# Changes to a minibinder against MutS

The target was the DNA mismatch repair protein MutS from Synechococcales.

Target sequence (possibly a single domain): MLVVVHGHSGGVVPAVLEQALGALAEQRPAPVWVQPLTADPVALPPGERLLVVPLLLTPGSHARFDLPALRARLRTAGHEVVLLPFLGAWPAWLEHLHHLVATAGSGSVLHHPLRPGVADRYLSALSQRVERPLISEWTVDGAGGGPFPLALAPNRITAQLEDAGFEAPALLERPATRDLVFTLLRNLP

Starting minibinder sequence: SIPLPIIALLAEPIFHFARFLGGAGEEETFEVAGISPDYFDPDELAELRRRVKAYKEEYRRRQ

Modelled complex:
Amino acid sequence: MLVVVHGHSGGVVPAVLEQALGALAEQRPAPVWVQPLTADPVALPPGERLLVVPLLLTPGSHARFDLPALRARLRTAGHEVVLLPFLGAWPAWLEHLHHLVATAGSGSVLHHPLRPGVADRYLSALSQRVERPLISEWTVDGAGGGPFPLALAPNRITAQLEDAGFEAPALLERPATRDLVFTLLRNLP
Amino acid sequence: SIPLPIIALLAEPIFHFARFLGGAGEEETFEVAGISPDYFDPDELAELRRRVKAYKEEYRRRQ
């Protein structure tokens, strides 16, 4: 299994993600490698059979361009590769996200800005699925709770909300989300 | 070649993602998901299409 994550600058994997993937590797008989998209290619044994699991929430440039490029590179290196859709496309994820947004009582969902086009269809469908407006920009207006942050790990979105005085746990900082992602990944071949 | 069970792993996610997009065709579903049909050999793509169709028929019977 090759788990693909965004990663921070310089290929740094967020601690919440390292801990979850470390626990997963202890439970699986097959190896679990982690590939941050911000890092050099991880060293792999020759001729692996890879299930590539993208832990990405939206069809940004990483999901639409970097994942196909990664798959092509791995096949050229002699690996057998199945690239799964990004996590944000999974029915169990979408149901979980709907439940979290409803439970939080947030009036909107804040996401990282995406390039217009194909991503707009995903965002429209996501807005309908979670029954909340999707917004790409937010400023404090003083009266309400902040939006729900669409962020898998702590990032600029969660920091923005925390700086404004709102509770903004990243999704993997929530025990229920860690348990779901662990279960989904453990149950893969 | 990838074992047959691994190709089957894509059928259910692809079907449900197409439904999530409002009944999108294969081309649009692949484009949004970051999947290119050019990354499948003809036999893999044919098997995937067969599995998606079979899953769709099974899903309809359960409704």

All structures and changes in binding described here were predicted by computation, not measured.

## Design 1: Leu21Lys

The starting binder served as the template, the best design so far. In its first helix, Leu21 lay against target Arg121 and made a backbone hydrogen bond to it. Changing the leucine to lysine was predicted to be harmful, and the template was kept.

The variant could not be placed reliably on the target, so its contacts were unknown. A positive charge beside Arg121 may have been a poor replacement for a compact nonpolar side chain.

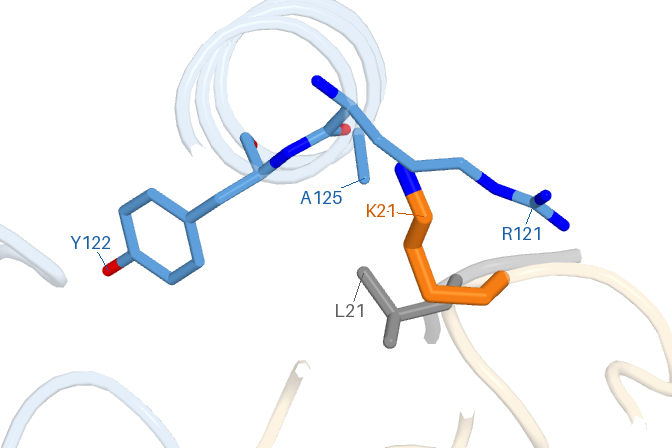
Leu21Lys laid onto the template's pose near target Arg121, Tyr122 and Ala125, with the old side chain in gray, the new one in orange and target residues in blue. Throughout, dashed lines are the polar contacts of just the one model drawn; some don't hold up in repeat predictions, and the text doesn't count them.

## Design 2: Ser1Tyr

Ser1, in the loop at the binder's amino terminus, formed a backbone hydrogen bond to Glu80 on a target strand. With tyrosine there, the design was predicted to bind worse, so serine stayed.

No dependable model of the complex emerged. A backbone bond need not depend on the side chain, so the original contact did not explain the loss.

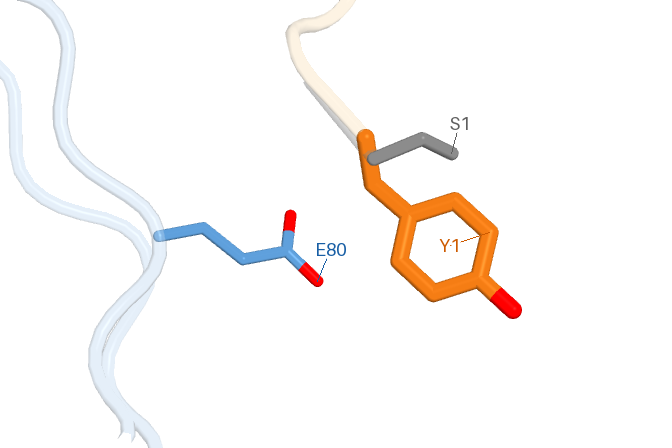
Ser1Tyr shown with target Glu80.

## Design 3: Gly34Asp

Aspartate replaced Gly34, a binder loop residue that only grazed target Ala63, Arg64, Pro68 and Leu83. The change was predicted to be very harmful and was dropped.

How this variant would sit on the target remained uncertain. Although Arg64 offered an opposite charge nearby, there may have been no room for a side chain, or the loop may have needed a backbone shape that only glycine adopts easily.

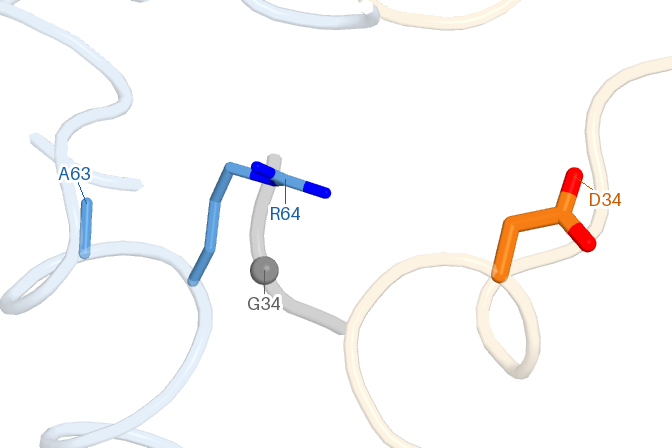
Gly34Asp superimposed on the template's pose, beside target Ala63 and Arg64.

## Design 4: Tyr39His

Further along that binder loop, Tyr39 rested on target Pro68 and Arg71, with backbone hydrogen bonds to Arg71 and Arg75. Histidine in its place was predicted to be helpful, and this design became the template.

His39 kept the packing and the bond to Arg71 but lost the bond to Arg75. Elsewhere, binder Glu31 gained a salt bridge with target Arg64. The smaller ring may have let the binder settle so that these charges could pair, which would put the benefit away from the changed residue.

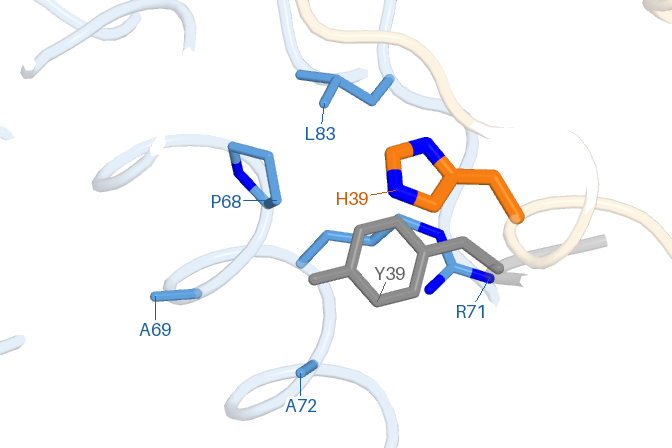
Tyr39His among target Pro68, Ala69, Arg71, Ala72 and Leu83.

## Design 5: Ala33Leu

Ala33, at the end of the binder's second helix, made only glancing contact with target Pro85 and Phe86. The leucine variant was predicted to bind better, and the template now carried Ala33Leu/Tyr39His.

Leu33 packed against both target loop residues, probably filling nonpolar space that a methyl group could not reach. Binder Glu31 also gained a backbone hydrogen bond to target Arg64, while some packing was lost, including that of binder Ile35 on target Pro85.

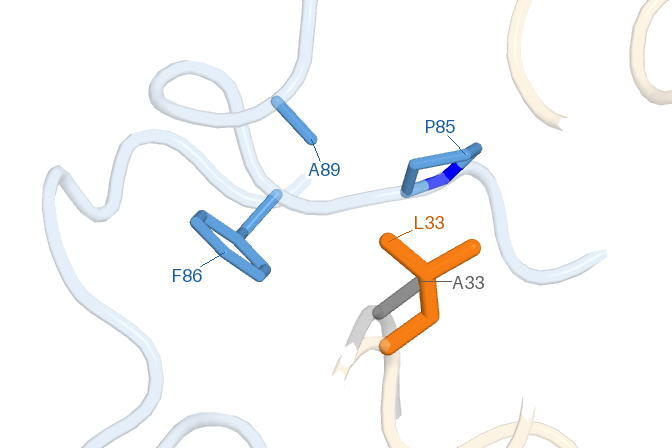
Ala33Leu beside target Pro85, Phe86 and Ala89.

## Design 6: Asp38Asn

Binder loop residue Asp38, which had no lasting contact with the target, was changed to asparagine. Removing the charge was predicted to be harmless but brought no gain, so the template stood.

Asn38 did not engage the target either. A similarly shaped side chain outside the interface presumably had little to alter.

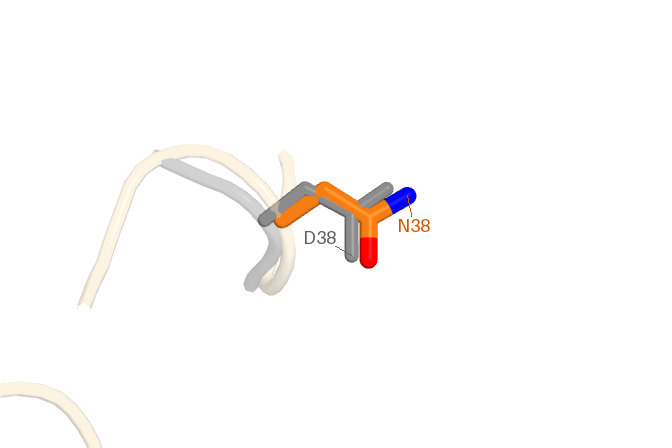
Asp38Asn, with no target residue near enough to be drawn.

## Design 7: Ala24Ile

In the loop between the binder's first two helices, Ala24 brushed target Arg121. With isoleucine there, the design was predicted to bind about as well as the template, and it was not adopted.

Ile24 packed against Arg121, while binder Ile6 reached target Pro189 and binder Leu21 reached target Tyr122. These additions did not translate into an advantage, perhaps because position 24 lay at the rim of the interface, where little surface could be buried.

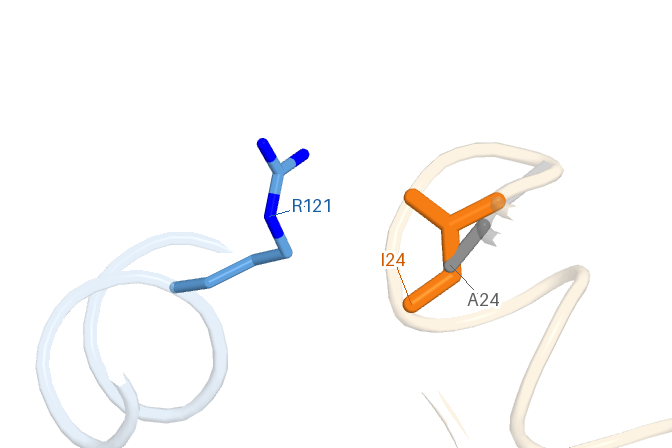
Ala24Ile next to target Arg121.

## Design 8: Leu21Trp

Binder Leu21, with its packing and backbone hydrogen bond to target Arg121, was changed to tryptophan. This design was predicted to bind far worse, and leucine was retained.

Trp21 lay on target Tyr122 and Ala125 instead, giving up both interactions with Arg121. Its binder neighbor Phe20 lost target Leu94, and contacts shifted further along the first helix. The bulky ring probably displaced that helix. Together with the lysine result, this suggested a need for a nonpolar side chain of moderate size.

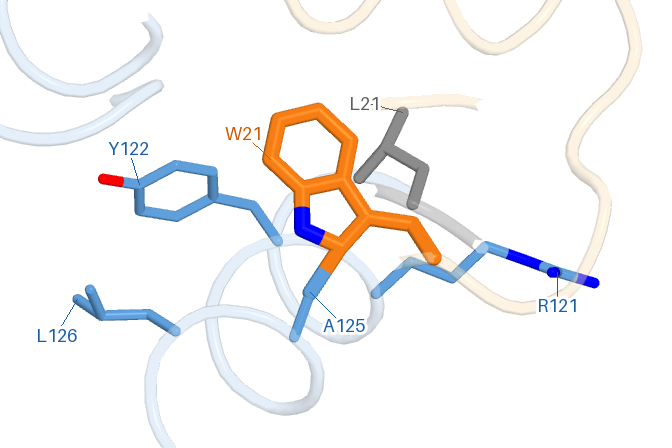
Leu21Trp with target Arg121, Tyr122, Ala125 and Leu126.

## Design 9: Val32Ala

From the binder's second helix, Val32 pressed against target Pro59 and Val118. Shortening it to alanine was predicted to be very harmful, so the template kept valine.

Ala32 touched target Arg121 but neither of valine's partners, and binder Phe20 came away from target Tyr122 and Leu126. Valine's branched side chain likely both filled a nonpolar patch and helped hold the neighboring binder helix in position.

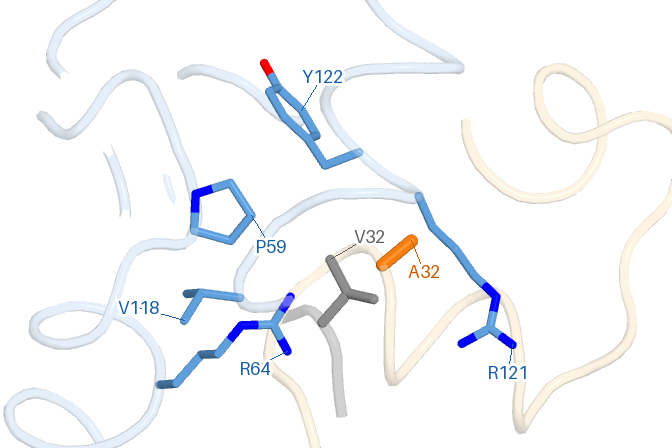
Val32Ala amid target Pro59, Arg64, Val118, Arg121 and Tyr122.

## Design 10: Phe20Tyr

Phe20, in the binder's first helix, sat among target Leu94, Tyr122, Ala125, Leu126 and Arg129. Tyrosine added a hydroxyl group to the ring. Predicted binding was much worse, and the change was discarded.

Of those partners, Tyr20 retained only Ala125 and Arg129. Binder Val32 also lost target Pro59, and binder Leu33 lost target Phe86. Burying a hydroxyl without a hydrogen-bond partner is costly, so the ring may have withdrawn from this largely nonpolar pocket and shifted the binder with it.

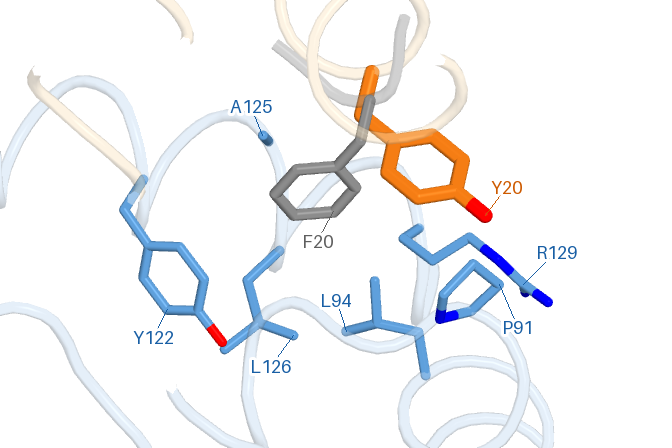
Phe20Tyr with target Pro91, Leu94, Tyr122, Ala125, Leu126 and Arg129.

## Design 11: Asp41Thr

Threonine replaced Asp41, which lay in the loop before the binder's third helix and had no consistent target partner. The change was predicted to be harmless, with no benefit, and was not carried forward.

Thr41 likewise formed no stable contact, which probably explained why its different shape and charge mattered little.

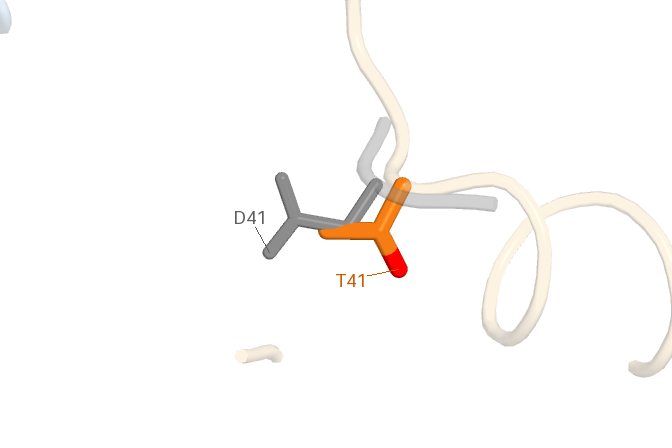
Asp41Thr, with no target residue within drawing distance.

## Design 12: Gly34Leu

In the current template, binder loop residue Gly34 lightly touched target Ala63, Arg64 and Pro68. A leucine here was predicted to be very harmful, so glycine remained.

As with aspartate, no trustworthy bound arrangement was found. Since a charged and a nonpolar side chain both fared badly, limited space or glycine's backbone freedom seemed a likelier explanation than polarity.

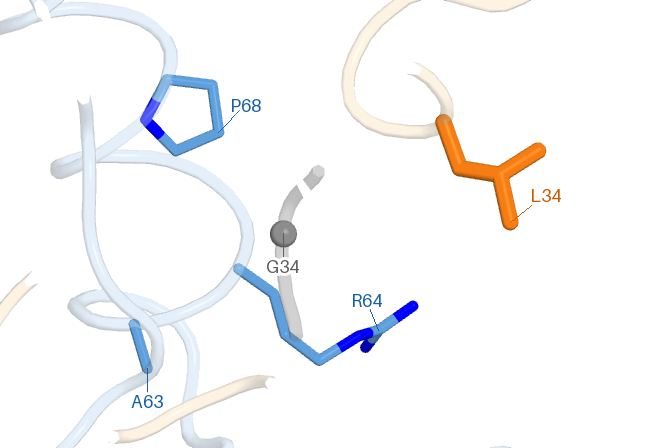
Gly34Leu overlaid on the template's pose, near target Ala63, Arg64 and Pro68.

## Design 13: Ala24Ser

Binder Ala24, just within reach of target Arg121 from its loop, was changed to serine. Predicted binding was essentially unchanged, and so was the template.

Ser24 formed a hydrogen bond to Arg121. An exposed bond competes with water and may have yielded little net gain. Like isoleucine, serine pointed to a tolerant position at the interface edge.

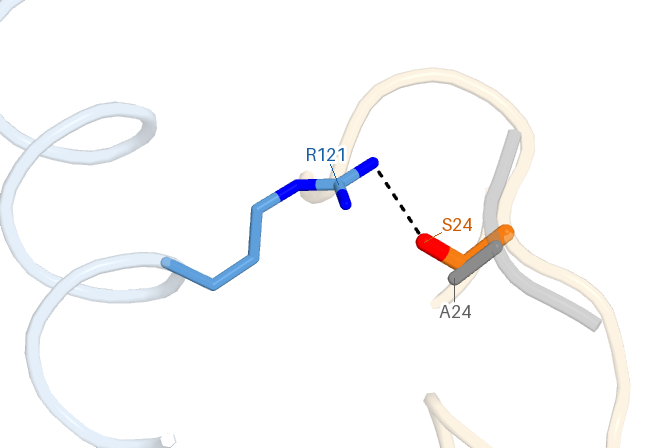
Ala24Ser alongside target Arg121.

## Design 14: Phe17Ile

Phe17, in the binder's first helix, leaned on target Ala89 and Tyr122. The isoleucine variant was predicted to bind worse and was set aside.

Ile17 touched the same residues, so the contacts alone did not account for the result. A flat aromatic ring may have fitted them more closely, or isoleucine's branching near the backbone may have suited the helix less well.

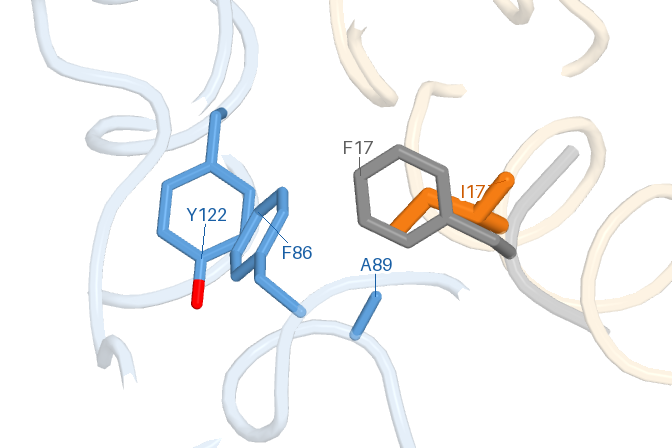
Phe17Ile near target Phe86, Ala89 and Tyr122.

## Design 15: Pro13Met

Pro13 lay within the binder's first helix, against target Pro85. With methionine in its place, the design was predicted to bind far better, and it became the template.

Met13 kept Pro85 and also reached target Trp90. Binder Ile6 gained target Pro189, while binder Leu10 lost target Val82. Methionine's flexible, sulfur-containing chain suits aromatic rings, and replacing proline restores a backbone amide hydrogen to a helix. Either effect, or both, could have produced the gain.

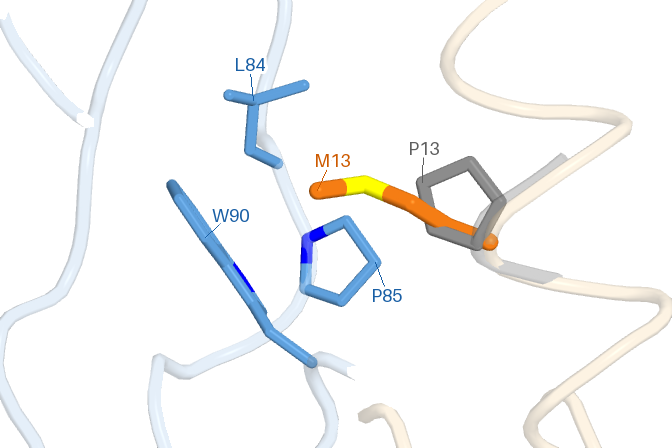
Pro13Met beside target Leu84, Pro85 and Trp90.

## The final design: Pro13Met/Ala33Leu/Tyr39His

Design 15 was the best overall. It was predicted to bind far better than the starting binder, and its interface was modelled with confidence.

Final sequence: SIPLPIIALLAEMIFHFARFLGGAGEEETFEVLGISPDHFDPDELAELRRRVKAYKEEYRRRQ

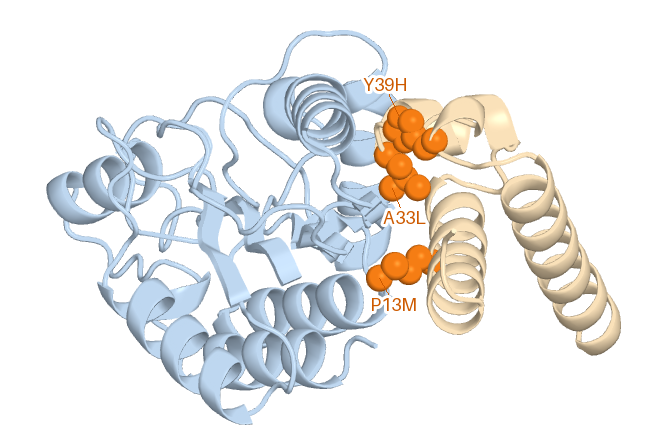
The whole final complex, with the target in pale blue, the binder in pale orange and the Pro13Met/Ala33Leu/Tyr39His side chains as orange spheres.

## What this target wanted from a binder

The predictions favored a mostly nonpolar face built from the binder's first two helices. On the first, they preferred a long, flexible Met13 against target Pro85 and Trp90, an aromatic Phe17 against Ala89 and Tyr122, Phe20 in the pocket around Leu94 and Leu126, and a medium-sized Leu21 against Arg121. On the second, they preferred branched side chains to alanine, with Val32 on target Pro59 and Val118 and Leu33 on target Pro85 and Phe86.

Around this core, binder Glu28 and Glu31 formed modelled salt bridges with target Arg121 and Arg64, respectively, though neither glutamate was varied. Histidine was favored over tyrosine at binder position 39, while the changes tried at 24, 38 and 41 made little difference.

In the binder, the predictions argued against tyrosine at position 1, isoleucine at 17, a hydroxyl on the ring at 20, positive charge or great bulk at 21, trimming the valine at 32, and adding a side chain at Gly34.